Target, a NisI/SpaI family lantibiotic immunity lipoprotein from Bacillaceae (possibly a single domain): MKIDRKLPKYELNKDNLQEIYYQGRTYMIQASKVDRHQLNKPIGKVAETITIDEHHQILSKKELRKIEVIPDQTDEKRTHLNFGWVYSIKDVNPDEEVAVTVNHQFLIAKRK

Starting antibody Fv: VH: QVQLQESGAEVMKPGASVKISCKATGYSITDEQVEWMKQRPGGGLEYIGEILFVLRLAYYNEKFKGKATFTADTSSNTAYMQLSSLTSEDSAVYYCARFDPDPDYWGQGTTLTVSS VL: DIELTQSPATLSVTPGDSVSLSCRASQSVSESLHWYQQKSHEPPRLLIKYIDTLSSGIPSRFSGSGSGTDFTLSINSVETEDFGMYFCGQQLLTPYTFGGGTKLEIK

This is the structural model for those sequences.
């Protein structure tokens, strides 16, 4: 999508993956989600990929390049979290709540 | 295809704890939230909360904070809800559900009776 | 919390009648309003999603309408299998909430 290159960046707190920041506002990602039917057009982006190992430890991109991974059943315990677009929600004030794409889901993020 | 199977009915004494299970088939519980609801006899539905295991995130309705605790066993594809310090007010049918893509995936319900 | 108020509490009808059930939200729920049917000792069954879209396998005599805060479930020519409880539920904002229900019973 051409407009995505120009969208404002919401910063992900890599020490607490629930937190994103934009212009002094902190939003906390929730377990709850909103369906795509309730979303307006994108208003921003996080655009981060985070890899979590089987012990729920965050792997840096540098650590991933250093680790030689032999394919086996234990490799299937790695989880990739793709943080994508930020959307306003129909009839919801985006200064208070937004939706954040995490993998294929749209999670509610509430202002702290 | 998608199916949620809950544990059987429970009769408990006040002050005890109970753990209700919700086994999913047809999808992985790490992919979608699991929602939990309470329905008292003759009453409406109350949303207890939900859990997204991939991010270790849980939302608890304020009315159930301290009462309900969500856990999961991803190897058995089973979600759990523990209810603590049971009282007669906890007597109800409890449902697990998956509200995505549509809120049409409900467990059969677990009847909990707390009698003094 | 978003309150959903259903009316009437009980609706007594004869099979063949057409009925409308009301659901009002304390604030806009946008399009995230669903209707459920529940028969005794069964889990809720999704009838209508997103105001007006029939769930799979639901007869066309059921329909939904409304917007924002005011919603209606209509049953055209009630059949004997339709008697039971009907709930609206919103899934826009947590905590998700449900109406108190309308009991549809035989007159």

In the starting model, the heavy chain covered the target loop around A31, S32 and K33 and the hydrophobic strand residues I29, L81 and L107. The light chain reached target D35 and Q38. Residues are numbered sequentially along each chain, not by an antibody scheme. All structures and binding effects described here were computed, and none was measured.

## Heavy V54G

The swap heavy V54G was predicted to improve binding. This CDR-H2 valine had only grazed target H56, T79 and L81, and glycine was similarly peripheral. The pose shifted, however, bringing heavy L55 against target L17 and heavy L57 against target Q30 at the cost of some CDR-H1 hydrogen bonds. Glycine's backbone freedom may have let the loop settle differently. This variant became the parent sequence.

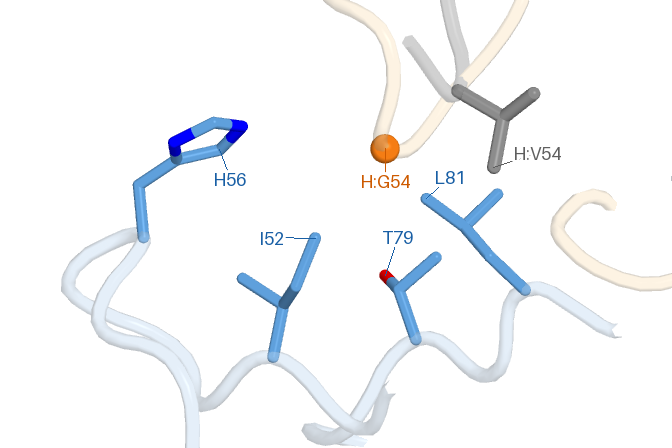
Heavy V54G near target I52, H56, T79 and L81, with the old side chain in gray, the new in orange and target residues in blue. These views use one predicted model apiece and draw its polar contacts as dashes; only those that persist from model to model count as bonds in the text.

## Heavy Y59Q + light S32Y

The calculation disfavored heavy Y59Q + light S32Y. Glutamine in CDR-H2 kept little of the tyrosine's contact with target A31 and S32. In CDR-L1, the new tyrosine still lay against target D35 but lacked the serine's hydrogen bond to it, and the pose moved. Either swap could have been responsible, and neither was kept.

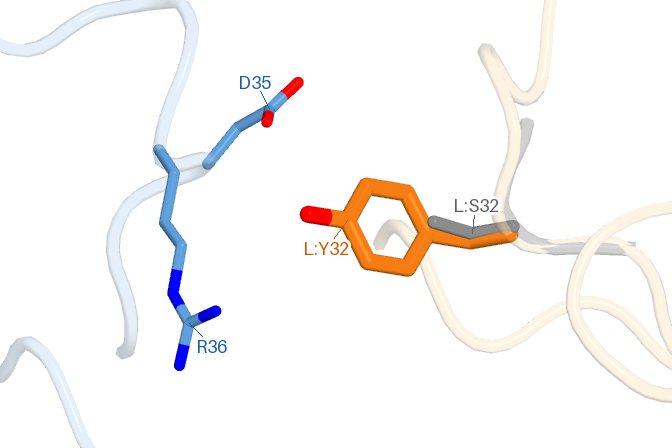
Light S32Y beside target D35 and R36, with the old binder laid onto the new pose.

## Light T94Y

Light T94Y was predicted to be highly damaging. The CDR-L3 threonine had rested against target K33 and hydrogen-bonded to its backbone, whereas tyrosine engaged target S32. The pose changed, and heavy E50 lost its salt bridge to target K33. The larger ring apparently did not fit this arrangement, and the parent sequence stood.

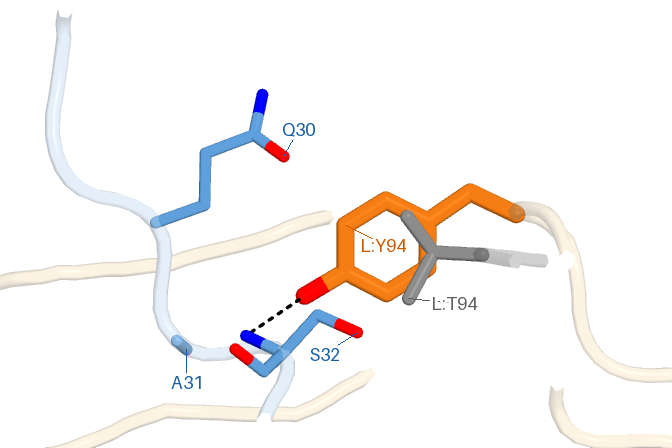
Light T94Y near target Q30, A31 and S32, with the old binder laid onto the new pose.

## Light E31K

For light E31K, the predicted effect was positive. Lysine in CDR-L1 stayed against the target's helical H37 but gave up the glutamate's hydrogen bond. Elsewhere, heavy E32 gained a hydrogen bond to target H104, and heavy L57 met target I29. The local contacts alone did not explain the gain. The swap was carried forward.

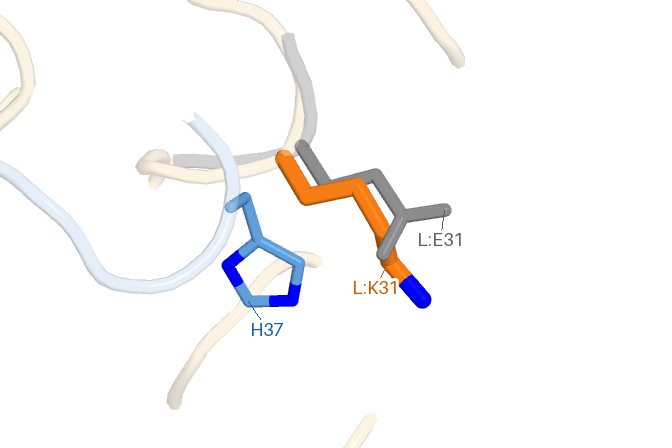
Light E31K beside target H37.

## Heavy L52F + light T94Y

Together, heavy L52F + light T94Y were favored by the calculation. The CDR-H2 leucine had contacted target L107, while phenylalanine spanned L81, V102 and L107, a hydrophobic patch well suited to a broad ring. Light T94 no longer had a steady contact in this parent sequence, and tyrosine now lay along target S32 and K33, hydrogen-bonding to the K33 backbone.

Both swaps were kept. Their contributions could not be separated, but the contrast with T94Y alone suggested that the tyrosine's effect depended on the surrounding sequence.

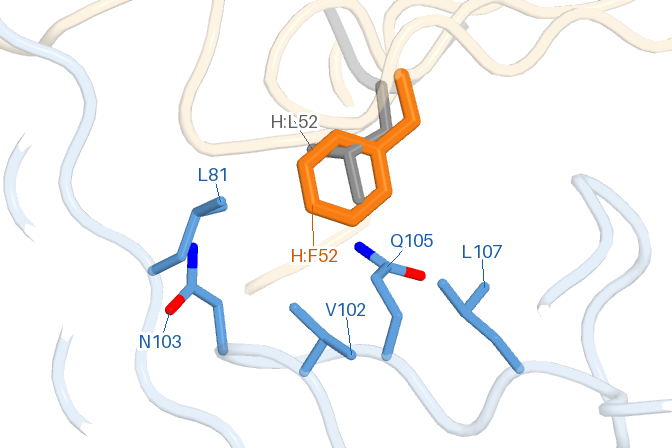
Heavy L52F among target L81, V102, N103, Q105 and L107.

## Heavy Y59V

Heavy Y59V was predicted to be tolerated, with essentially no change. The tyrosine by now only skimmed target A31, and valine made firmer contact there, but heavy L55 lost touch with target F83. Position 59 seemed to contribute little in this pose, and the tyrosine stayed.

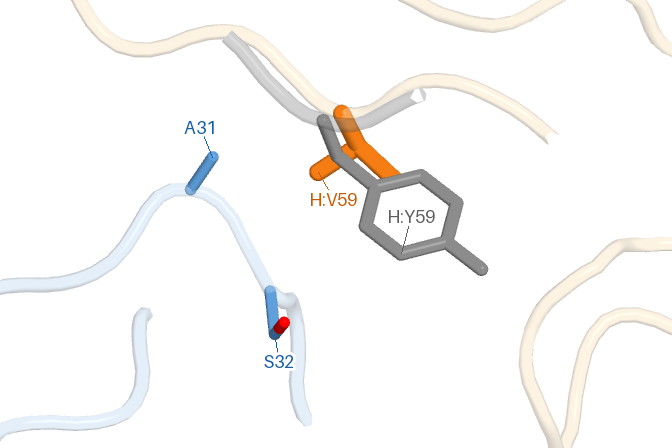
Heavy Y59V near target A31 and S32.

## Heavy L57F

Heavy L57F was expected to hurt binding severely. The CDR-H2 leucine had nestled among target Q18, I29, Q30 and A31, and with phenylalanine no reliable complex could be modelled. A rigid ring was probably too bulky for this space, so leucine was retained.

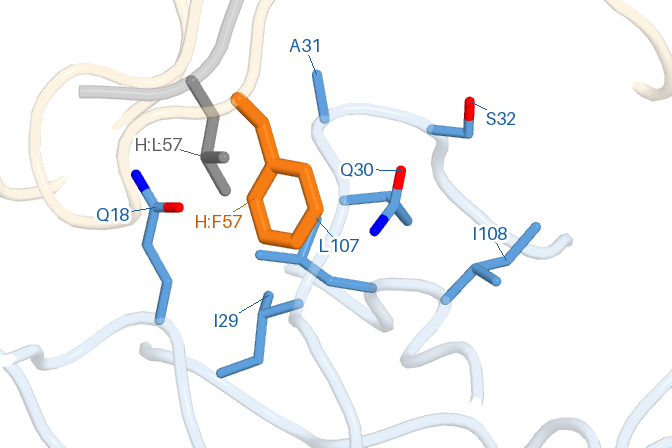
Heavy L57F near target Q18, I29, Q30 and A31, with the variant laid onto the earlier pose.

## Heavy T30N

The predicted effect of heavy T30N was neutral. Like threonine, asparagine in CDR-H1 touched target T79 and hydrogen-bonded to it, so either small polar side chain appeared adequate. The parent sequence was unchanged.

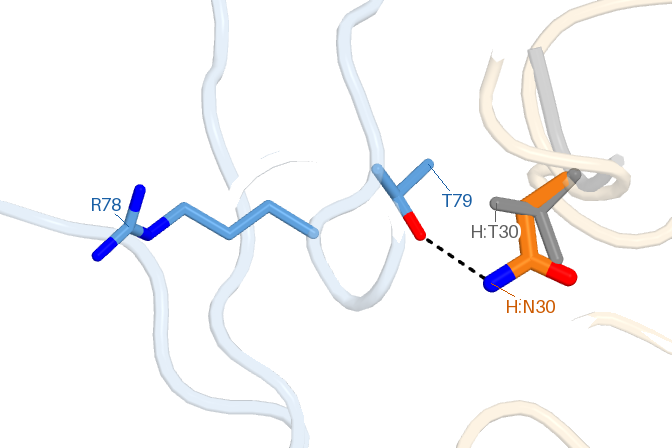
Heavy T30N beside target R78 and T79.

## Light S32N

Light S32N was predicted to impair binding greatly and was dropped. Serine had hydrogen-bonded to target D35, whereas asparagine merely brushed target Q38. Tyrosine had lost the same bond earlier, suggesting that a short hydroxyl side chain was the right length to meet this carboxylate.

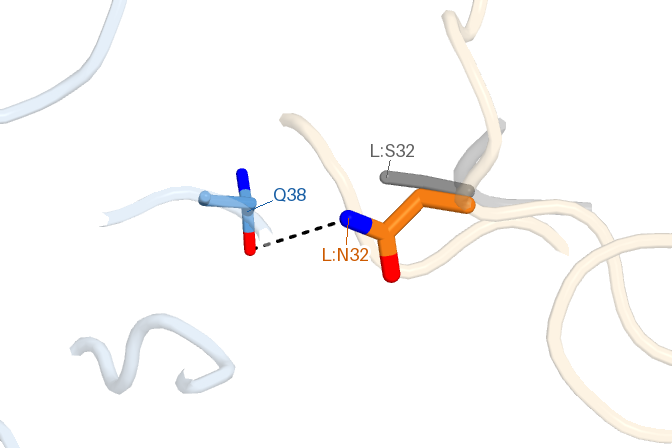
Light S32N near target Q38, with the old binder laid onto the new pose.

## Heavy E50Y

The calculation strongly disfavored heavy E50Y. The CDR-H2 glutamate had formed a salt bridge with target K33, while tyrosine found no steady partner. The pose shifted, and CDR-H1 lost bonds to target D75 and E76. Both the lost charge and the added bulk may have mattered, and glutamate remained.

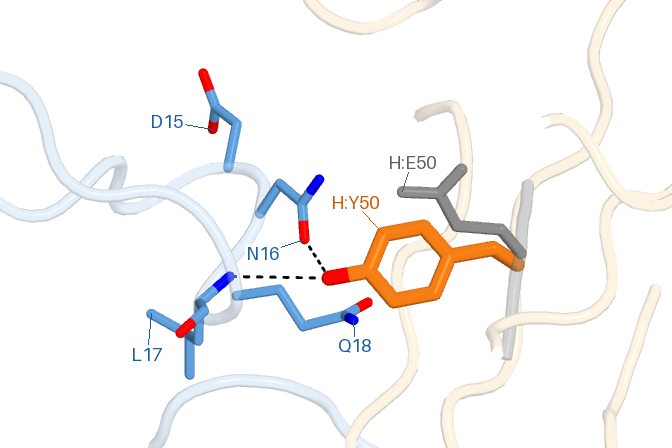
Heavy E50Y with target D15, N16, L17 and Q18, the old binder laid onto the new pose.

## Heavy E32Y

Heavy E32Y was predicted to be advantageous. The CDR-H1 glutamate had hydrogen-bonded to target H104 and Q105, whereas tyrosine leaned against N103. Heavy Q33 picked up a hydrogen bond to target Q105, and light Y94 gained one to the target A31 backbone. A neutral ring may have been easier to bury than a carboxylate, with its neighbor taking over the polar role. This became the new parent sequence.

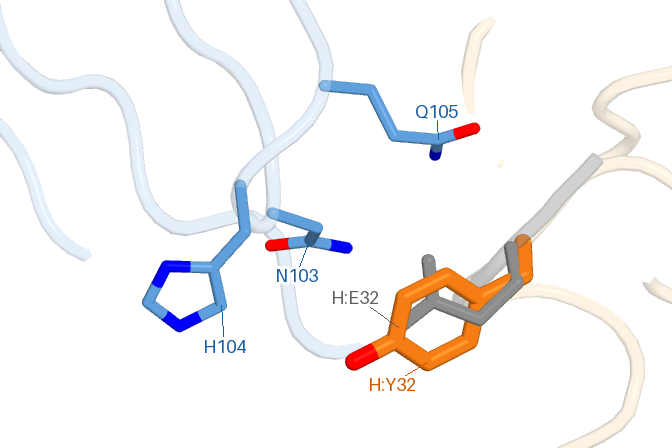
Heavy E32Y beside target N103, H104 and Q105.

## Heavy E35D

For heavy E35D, the predicted effect was strongly negative. This CDR-H1 glutamate had made a salt bridge to target K33, and the variant yielded no dependable pose. Aspartate keeps the charge but is one methylene shorter, so it probably could not reach the lysine. Glutamate was kept.

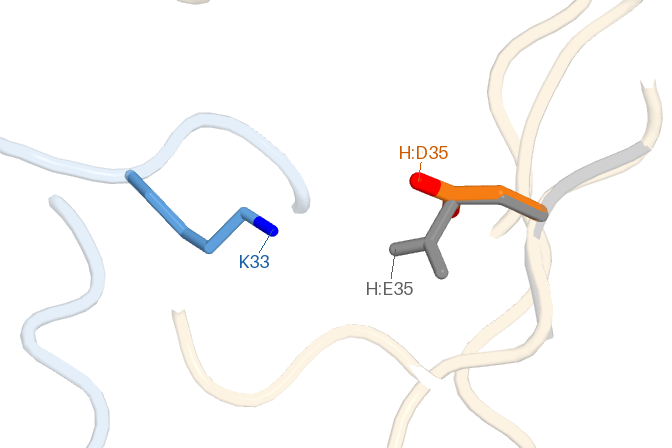
Heavy E35D near target K33, with the variant laid onto the earlier pose.

## Heavy Q33G

Heavy Q33G was expected to hurt greatly and was set aside. Glycine removed the CDR-H1 amide that had hydrogen-bonded to target Q105, and the complex could not be placed with confidence. Losing that bond, opening a gap or loosening the loop could each have contributed.

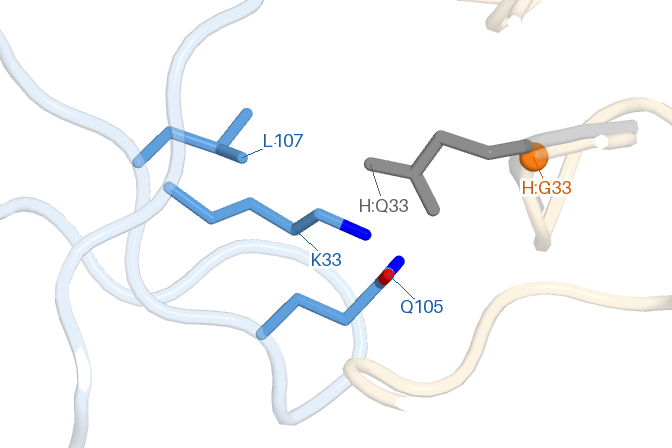
Heavy Q33G near target K33, Q105 and L107, with the variant laid onto the earlier pose.

## Heavy D31H

Heavy D31H was predicted to impair binding. The CDR-H1 aspartate had hydrogen-bonded to both the backbone and the side chain of target H80. Histidine kept the backbone bond and added contact with target T79, but lost the side-chain bond. A carboxylate seemed the better partner for the target's imidazole, and aspartate stayed.

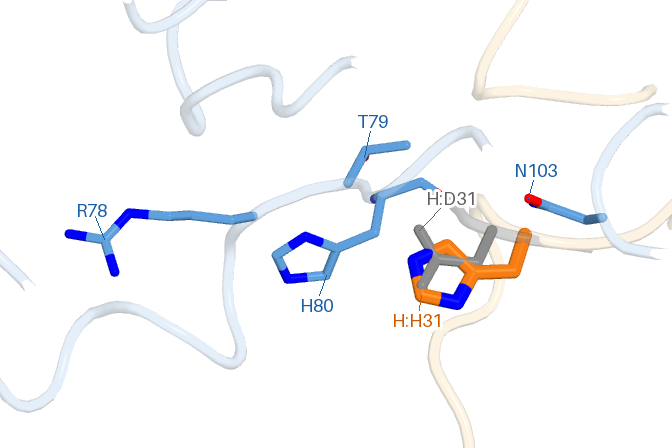
Heavy D31H among target R78, T79, H80 and N103.

## Heavy T30L + heavy L57V

The pair heavy T30L + heavy L57V was predicted to be very damaging. Leucine at 30 touched target T79 but could not hydrogen-bond to it as threonine and asparagine had. The shorter valine at 57 no longer reached target I29, and CDR-H1 also lost bonds to target D75 and E76. The blame could not be divided, and both swaps were discarded.

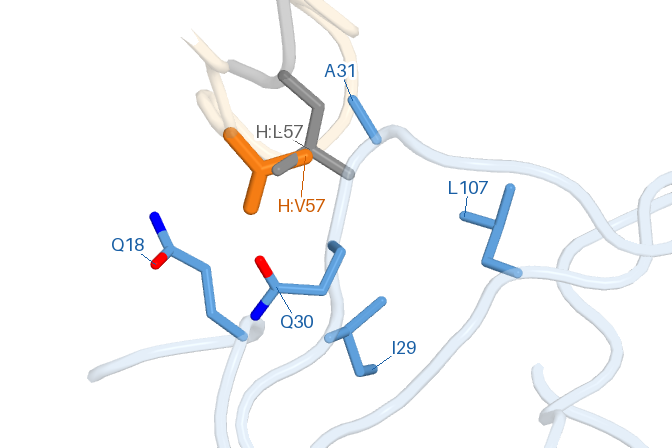
Heavy L57V among target Q18, I29, Q30, A31 and L107.

## Heavy Q33K

Heavy Q33K was heavily disfavored by the calculation. In place of the glutamine bonded to target Q105, lysine gave no trustworthy pose, and its charge may have been repelled by nearby target K33. Since glycine had also fared badly, the position appeared to need the neutral amide, which was retained.

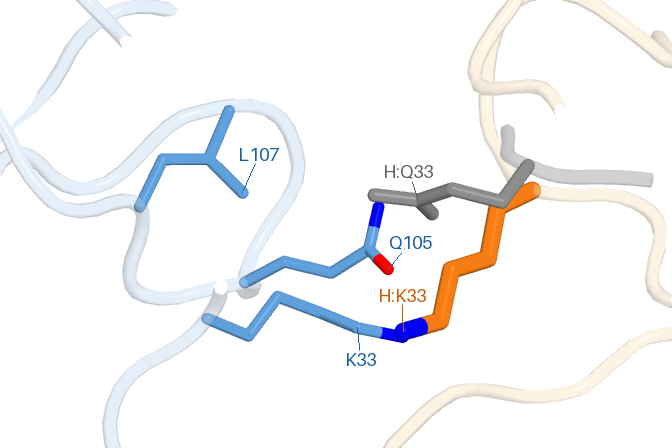
Heavy Q33K near target K33, Q105 and L107, with the variant laid onto the earlier pose.

## Heavy Y32G + heavy E35D

Heavy Y32G + heavy E35D had a large negative predicted effect. The variant removed the ring beside target N103 and shortened the partner of target K33, leaving no credible model of the complex. E35D had done as much alone, so little could be learned about Y32G. Neither was adopted.

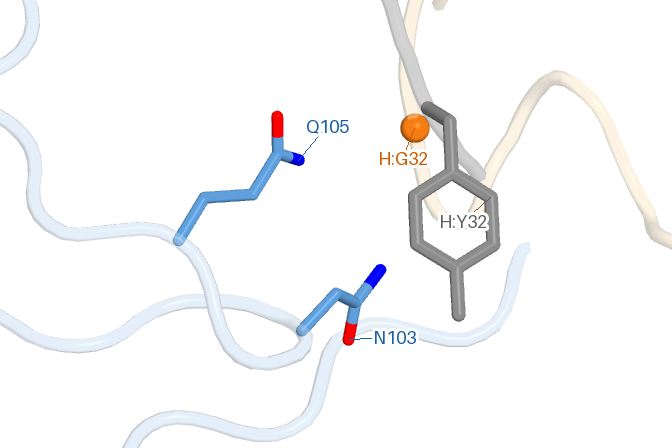
Heavy Y32G near target N103 and Q105, with the variant laid onto the earlier pose.

## Heavy S28T + heavy P103G

Heavy S28T + heavy P103G was expected to hurt binding. The CDR-H1 serine had hydrogen-bonded to the backbone of target D75, E76 and R78, but threonine kept only the E76 bond, perhaps because its methyl group crowded the site. Position 103 in CDR-H3 had no steady contact either way, although glycine could have loosened that loop. The parent sequence was kept.

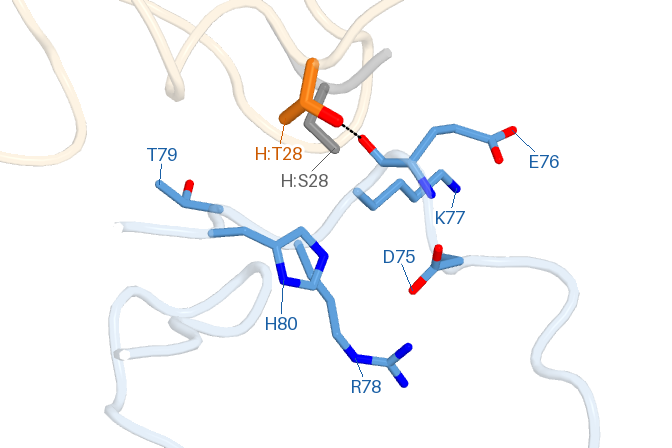
Heavy S28T beside target D75, E76, K77, R78, T79 and H80.

## The resulting design

The best design combined heavy E32Y + L52F + V54G with light E31K + T94Y. It had a confidently modelled interface and was predicted to bind far better than the starting antibody.

Final sequence: VH: QVQLQESGAEVMKPGASVKISCKATGYSITDYQVEWMKQRPGGGLEYIGEIFFGLRLAYYNEKFKGKATFTADTSSNTAYMQLSSLTSEDSAVYYCARFDPDPDYWGQGTTLTVSS VL: DIELTQSPATLSVTPGDSVSLSCRASQSVSKSLHWYQQKSHEPPRLLIKYIDTLSSGIPSRFSGSGSGTDFTLSINSVETEDFGMYFCGQQLLYPYTFGGGTKLEIK

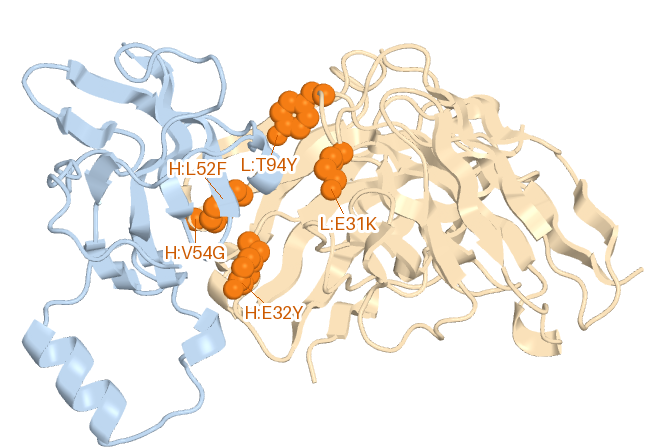
The whole final complex, with the target in pale blue, the binder in pale orange and side chains that differ from the start as orange spheres.

On this target, the predictions favored a hydrophobic CDR-H2: phenylalanine at heavy 52 over target L81, V102 and L107, leucine at 57 against target I29 and A31, and glycine at 54. In CDR-H1 they favored serine at 28 for the target backbone near E76, a small polar residue at 30 for T79, aspartate at 31 for H80, tyrosine at 32 for N103 and glutamine at 33 for Q105. Target K33 called for the full reach of glutamate at heavy 35, and heavy E50 was also worth preserving, although it had no steady contact in the final model.

In the light chain, the calculations preferred lysine at 31 beside target H37 and serine at 32 for target D35. Tyrosine at 94 was favored only in the later background, alongside heavy F52. The changes they argued against were rings at heavy 50 or 57, a shorter acid at heavy 35, glycine or lysine at heavy 33, histidine at heavy 31 and larger side chains at light 32.